Biochemist: The target is the ribosome-associated translation inhibitor RaiA from a Saprospiraceae bacterium: MDIKVEKDVIEGTNYFDNYAREILQKYFLNYPFIESIKVFFRGSKHPSKKIKLQARLKGKDVFVEASGPKHDIALDLAVEKLRRQVEKYKSKRYKRAS

The starting design is a 90-residue minibinder: GSEELAALVRKLNREQLHRVADRVARRFRERNGLQGVDLEEFSEAMTFFLHQVALGKDPAELARIFNMSESTARELLQIAAEEARAELAQ

The predicted pose of the binder on its target:
């Protein structure tokens, strides 16, 4: 699984990149159909922070976004939205063991 | 060590973690006479610093991730440990 953090500038936001990579690997490593995840982060002094995630699944792209008062909250919310979409994809594409 | 502090920080809920980050930023800025540092930006950096501490990062790793000296990372870790303990004692 390849993870890419997209930013509009190279600046002192590398600590977000490192954390985002670790969290995304922690939650999505076990889904072999995920080829890549892109994280869209804009440096912003806006009171509502926004994170967008684009996951490339085999045969499909999934987009989610979330906002919050701080970037770690916005990231958590976006990750949960992606998790739900990934579980829907898994259910439709792979039969459950039961 | 790093594992003990990681366990301490993991006990904080998100709101407690944000309060600890604010206090770390304020104490470090005051102690080092960094009145020119934007406190809101520094507090956000300390939020992610604490997230990395919770993941068990050692001072050398933190220094690399946050573009600081290892001695600065160790000072921030000492302040973080004090503030986290105080927060959990409430």

How does it sit?

Structural biologist: All structures and outcomes here are computed predictions, untested by experiment. The binder lies against a mostly helical face of RaiA. Its third helix sets Phe48 among the target's Tyr15, Phe16, Tyr19, His71 and Asp72. From the second helix, Arg14 and His18 reach the region around target Asp72, while Ile65 and Phe66 in the fourth rest against target Tyr15.

Biochemist: The first candidate combines p.Ala45Lys and p.Phe48Lys, both in the third helix. What happens?

Structural biologist: Predicted affinity decreases sharply. Ala45 lay against target Tyr15, and Phe48 filled the largely aromatic patch beside it, but now no reliable binding arrangement emerges. Burying a charge in place of that ring is probably costly, though the two mutations aren't separated here.

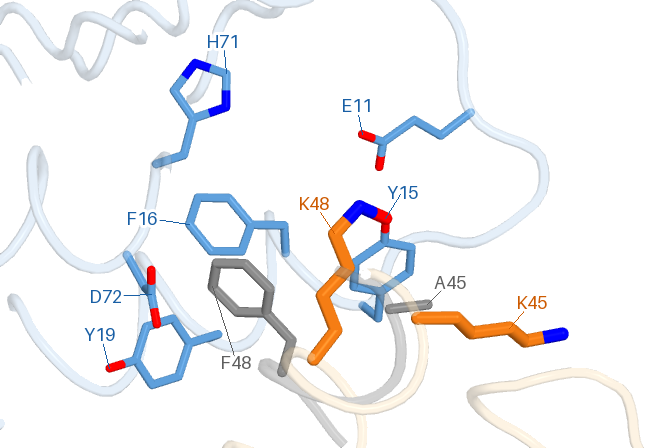
Close-up of p.Phe48Lys and p.Ala45Lys near target Tyr15, Phe16, Tyr19, His71 and Asp72, with old side chains gray, new ones orange and target residues blue. Dashes in these pictures mark polar contacts in a single prediction; the discussion ignores those that don't recur across predictions.

Biochemist: What about p.His51Tyr with p.Phe66Leu?

Structural biologist: That candidate underperforms in silico. Like the histidine, Tyr51 touches target Tyr19 and hydrogen-bonds to Asp72, and Leu66 still meets target Tyr15. Elsewhere, some contacts form while binder Arg14, Leu55 and Ile65 each lose some packing, so the cause is unclear.

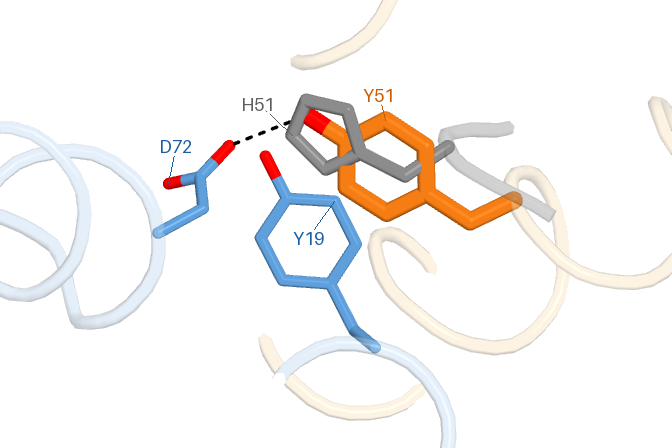
Close-up of p.His51Tyr with target Tyr19 and Asp72.

Biochemist: And p.His51Arg alone?

Structural biologist: It is predicted to weaken binding greatly. Arginine might seem a natural partner for target Asp72, yet the complex no longer has a dependable placement. Perhaps the long, charged side chain fits poorly where histidine sat between that aspartate and Tyr19.

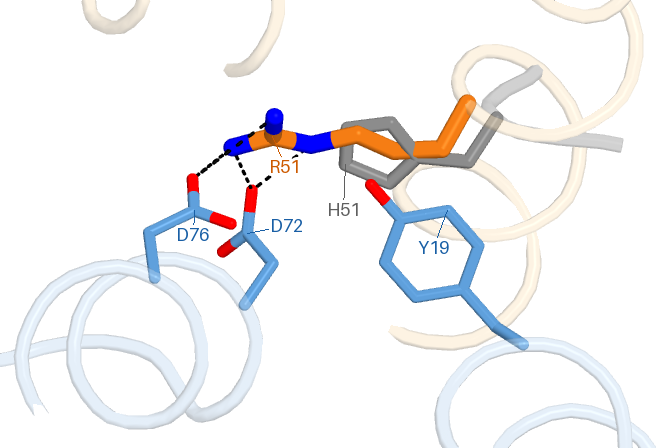
Close-up of p.His51Arg with target Tyr19, Asp72 and Asp76.

Biochemist: Suppose the third helix takes p.Glu44Arg and p.His51Glu.

Structural biologist: The result is a large predicted loss, with no trustworthy docking. Glu44 had hydrogen-bonded to target His71, and His51 to target Asp72. Arginine cannot accept a hydrogen bond as glutamate does, and Glu51 would face a like charge, so either could be responsible.

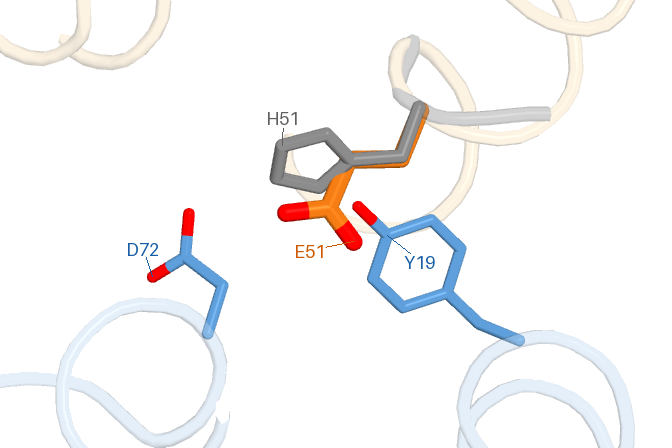
Close-up of p.His51Glu with target Tyr19 and Asp72, the variant laid onto the parent's pose.

Biochemist: How does p.Ala45Gly fare?

Structural biologist: It is predicted to bind more weakly. Without the methyl group, position 45 only grazes target Tyr15. Binder Ile65 also leaves that ring, and Thr47 leaves target Asp72. Glycine offers less surface and may loosen the helix too.

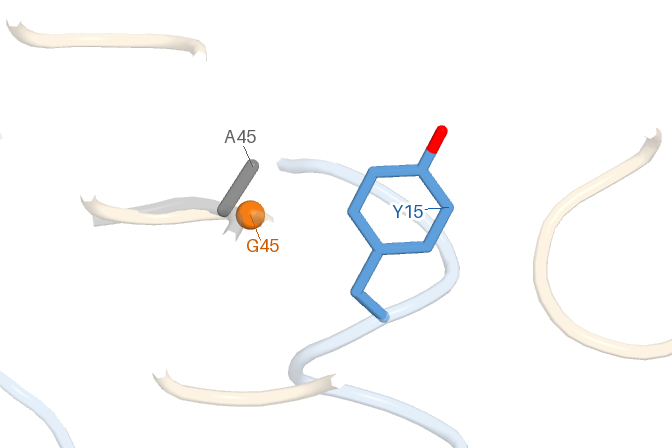
Close-up of p.Ala45Gly with target Tyr15.

Biochemist: What comes of p.His18Phe with p.Phe66Val?

Structural biologist: Predicted affinity falls steeply, and the binder's position becomes uncertain. His18 lay against target Lys70, Asp72 and Ile73, making a hydrogen bond to Asp72 that phenylalanine cannot make. Valine has less reach toward target Tyr15 than Phe66 had. Both changes could contribute.

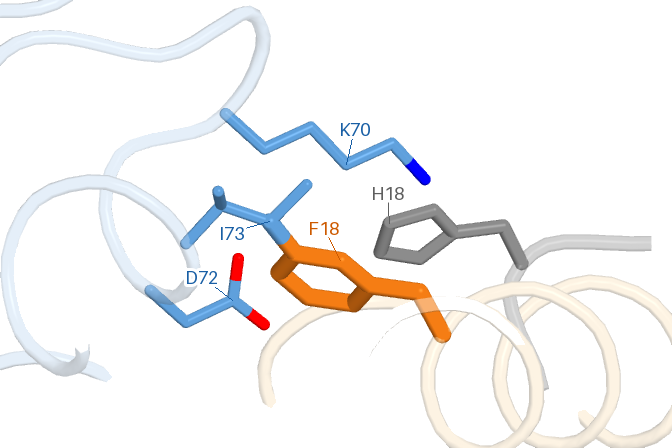
Close-up of p.His18Phe with target Lys70, Asp72 and Ile73.

Biochemist: And p.Arg14Lys, in the second helix?

Structural biologist: It underperforms the parent sequence in silico. Arginine formed salt bridges with target Asp72 and Asp76, whereas lysine keeps only Asp76. Binder Thr47 also loses touch with Asp72. Arginine's broad guanidinium group probably spans the acidic pair better than a single amine can.

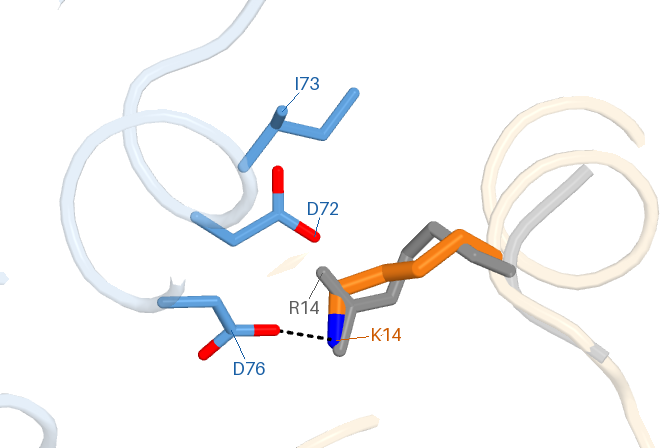
Close-up of p.Arg14Lys with target Asp72, Ile73 and Asp76.

Biochemist: What does p.Ala45Lys do alongside the loop mutation p.Asn67Glu?

Structural biologist: Predicted affinity increases, and this becomes the parent sequence. Binder Lys45 keeps the contact with target Tyr15, plausibly through its hydrocarbon stem. Glu67 brushes target Asn14, where asparagine had no lasting contact, and binder Glu44 adds a hydrogen bond to the backbone of target His71. Neither mutation can take sole credit, but tolerance of Lys45 points to p.Phe48Lys as the trouble in the first candidate.

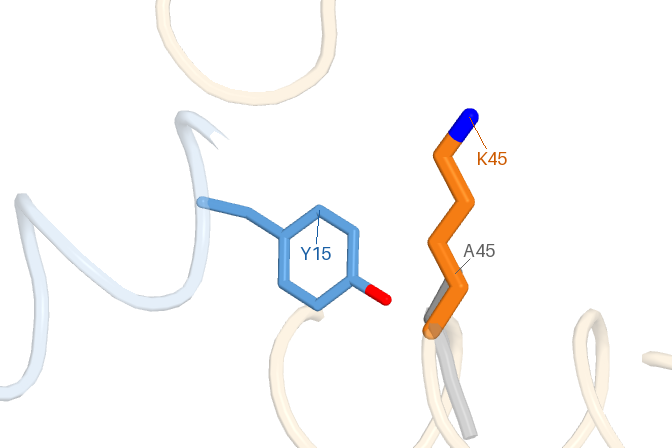
Close-up of p.Ala45Lys with target Tyr15.

Biochemist: On that parent, what about p.His51Leu with p.Gln52Phe?

Structural biologist: The pair is predicted to strengthen binding, and both carry forward. Leu51 stays against target Tyr19 but gives up histidine's hydrogen bond to Asp72. Position 52 trades a hydrogen bond with target Glu22 for a ring lying against Tyr15, Asn18 and Tyr19. Nonpolar coverage of the tyrosines seems to outweigh the lost polar bonds, though each mutation's share is unknown.

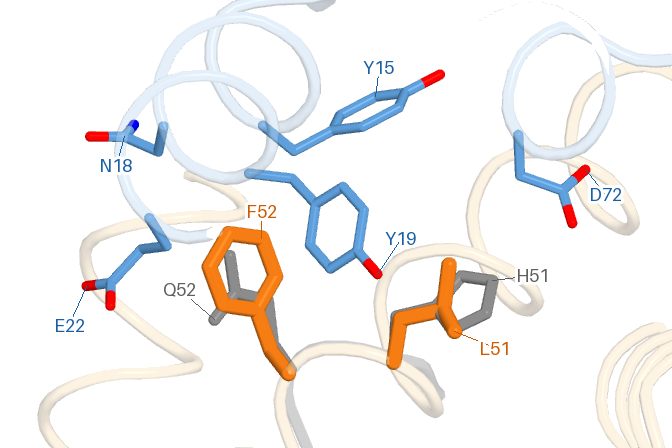
Close-up of p.Gln52Phe and p.His51Leu with target Tyr15, Asn18, Tyr19, Glu22 and Asp72.

Biochemist: How does p.Arg14Met compare with the new parent?

Structural biologist: It gives a predicted loss. Methionine touches target Ile73, but the salt bridges to Asp72 and Asp76 disappear. Together with the lysine result, this suggests the site rewards engaging both aspartates.

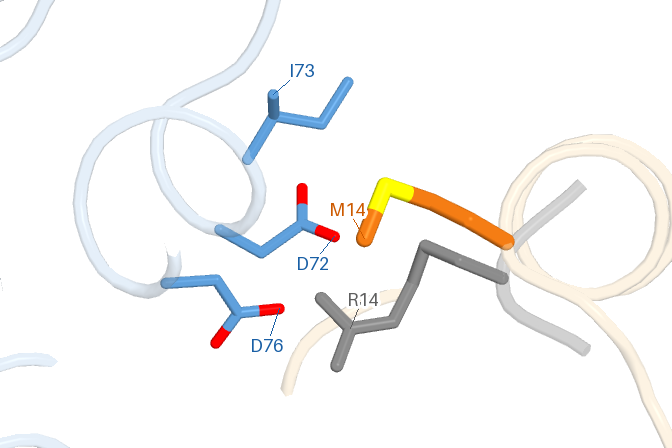
Close-up of p.Arg14Met with target Asp72, Ile73 and Asp76.

Biochemist: And p.Leu5Lys, in the first helix?

Structural biologist: Predicted affinity is essentially unchanged, so the parent keeps its leucine. Neither side chain makes lasting contact with RaiA. Elsewhere, binder Leu51 gains contact with target Asp72, and Glu44 loses its bond to the backbone of target His71.

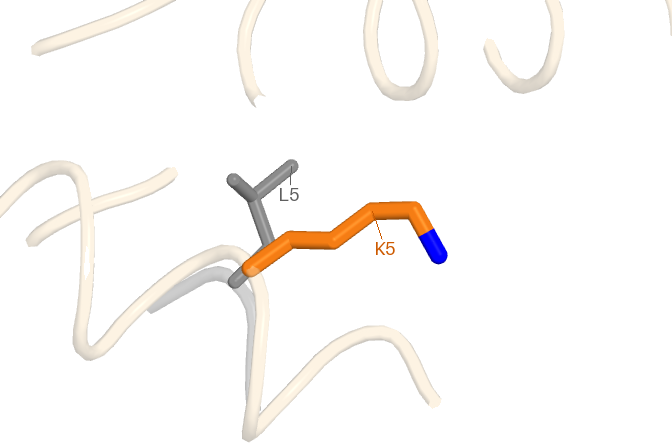
Close-up of p.Leu5Lys, with no target residue near enough to draw.

Biochemist: What happens with p.Glu44Arg and p.Phe66Ile together?

Structural biologist: The candidate is predicted to bind far more weakly, and it docks differently. Glu44's hydrogen bonds to target His71 vanish, and Arg44 finds no stable partner. Ile66 leaves target Tyr15 and merely skims Tyr27. Both candidates containing Arg44 have done badly, but each carries another mutation.

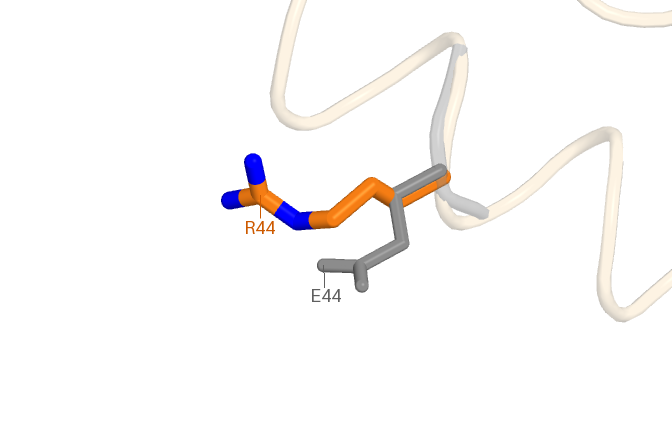
Close-up of p.Glu44Arg with the old binder laid onto the new pose and no target residue near enough to draw.

Biochemist: What about p.Phe48Asn?

Structural biologist: Predicted affinity decreases greatly. Asparagine still reaches target Tyr15 and Phe16, but not Tyr19, His71 or Asp72, and binder Glu44 loses its hydrogen bonds to His71. A small polar group apparently cannot tie the two sides of this site together as the ring does.

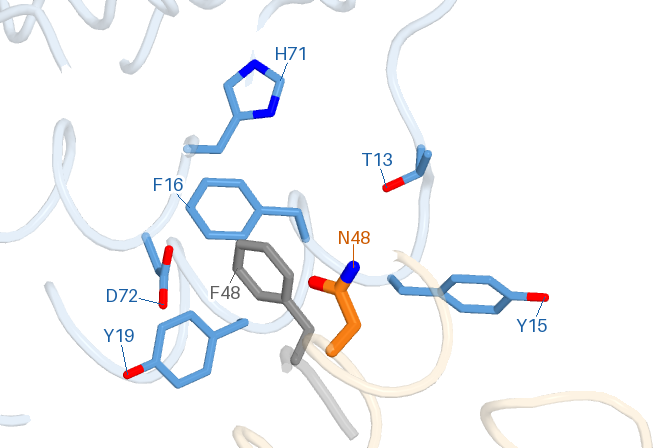
Close-up of p.Phe48Asn with target Thr13, Tyr15, Phe16, Tyr19, His71 and Asp72.

Biochemist: And p.Lys57Glu, in the loop after the third helix?

Structural biologist: That mutation is predicted to weaken binding. Lys57 formed a salt bridge with target Glu22. Glutamate puts a negative charge close to it instead, presumably turning attraction into repulsion.

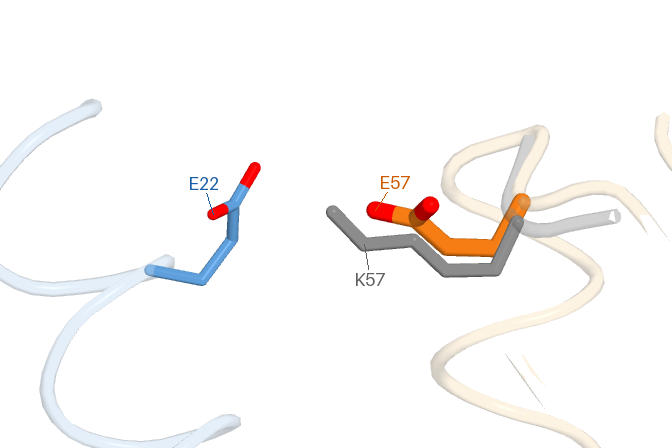
Close-up of p.Lys57Glu with target Glu22.

Biochemist: How does p.Leu55Met do?

Structural biologist: It outperforms the parent sequence in silico and replaces it. Methionine lies against target Tyr19, as leucine did. The additions are elsewhere: binder Glu40 forms a salt bridge with target Lys49, while Ile65 touches target Asn18 and hydrogen-bonds through its backbone to Asn14. The more flexible side chain may let the binder settle better, though the local contact doesn't explain the gain.

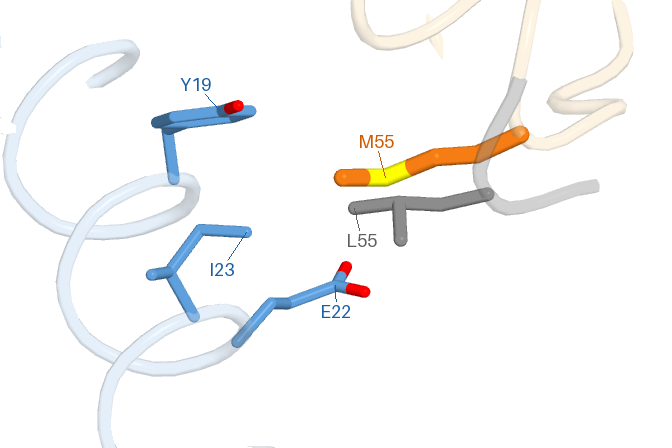
Close-up of p.Leu55Met with target Tyr19, Glu22 and Ile23.

Biochemist: What does p.Phe48Tyr do to this parent?

Structural biologist: It brings a large predicted loss. Tyrosine retains most of phenylalanine's neighbors but loses target His71. Binder Glu44's bond to the His71 backbone goes too, as does Glu40's salt bridge with target Lys49. The added hydroxyl probably has no comfortable place in a snug site.

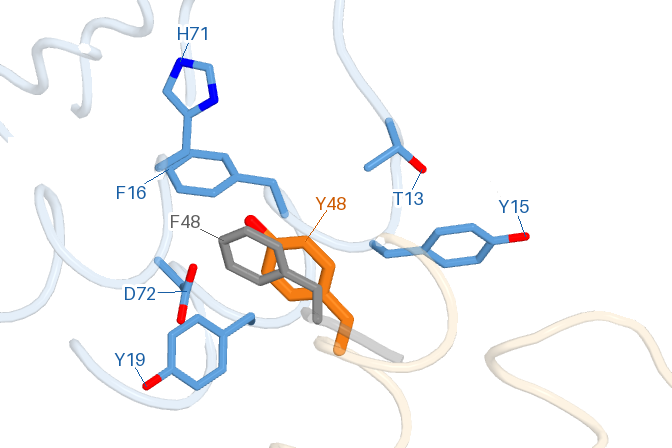
Close-up of p.Phe48Tyr with target Thr13, Tyr15, Phe16, Tyr19, His71 and Asp72.

Biochemist: And p.Phe48Trp with p.Phe66Tyr?

Structural biologist: This candidate underperforms badly in silico. Trp48 keeps all of phenylalanine's partners and also reaches target Leu75, while Tyr66 stays against target Tyr15. However, binder Glu44 loses its bond to the target His71 backbone, and Ile65 and Glu67 lose their links to target Asn14. Extra bulk at either position may push the surrounding interface out of register.

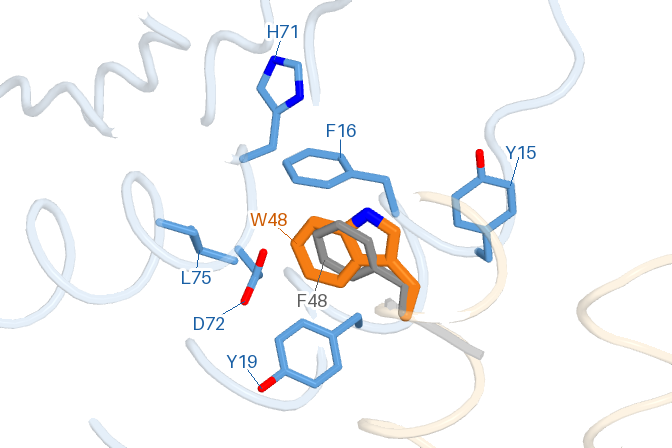
Close-up of p.Phe48Trp with target Tyr15, Phe16, Tyr19, His71, Asp72 and Leu75.

Biochemist: What about p.Lys45Ile in the binder?

Structural biologist: Predicted affinity decreases. Isoleucine still meets target Tyr15, but binder Glu67 loses contact with target Asn14. A branched side chain may fit less well than flexible lysine, although the contacts leave that unsettled.

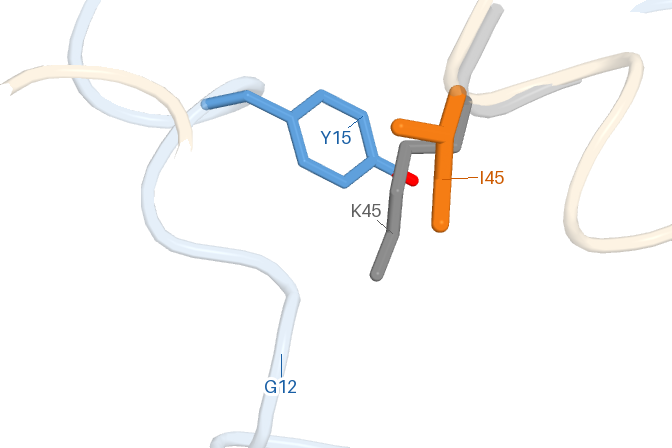
Close-up of p.Lys45Ile with target Gly12 and Tyr15.

Biochemist: Which design comes out best overall?

Structural biologist: The one carrying p.Ala45Lys, p.His51Leu, p.Gln52Phe, p.Leu55Met and p.Asn67Glu. It is predicted to bind much more tightly than the starting design, and its interface is modelled with confidence.

Its sequence is: GSEELAALVRKLNREQLHRVADRVARRFRERNGLQGVDLEEFSEKMTFFLLFVAMGKDPAELARIFEMSESTARELLQIAAEEARAELAQ

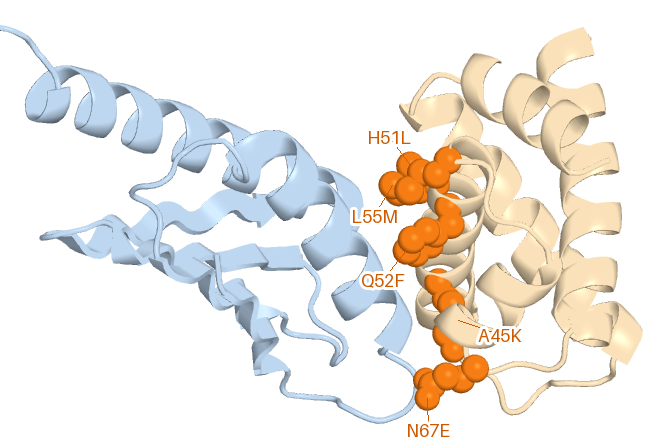
The whole final complex, with the target pale blue, the binder pale orange and side chains that differ from the start shown as orange spheres.

Biochemist: So what does this target want from a binder?

Structural biologist: The predictions favor a nonpolar center with well-matched polar edges. Binder Phe48 anchors the center among target Tyr15, Phe16, Tyr19, His71 and Asp72. Leu51 and Phe52, favored as a pair, join Met55 in covering target Tyr19. The binder's Lys45, Ile65 and Phe66 cover target Tyr15, with Glu67 beside target Asn14.

At the edges, the predictions favor arginine at binder position 14 for target Asp72 and Asp76, and lysine at 57 for target Glu22. Binder His18 and Glu44, which hydrogen-bond to target Asp72 and His71 respectively, look worth keeping, as does Phe66, though all three change only in paired mutations.

The predictions disfavor replacing Phe48, even with another aromatic, as well as charged residues at binder position 51, glycine or isoleucine at 45, and an acidic side chain facing target Glu22.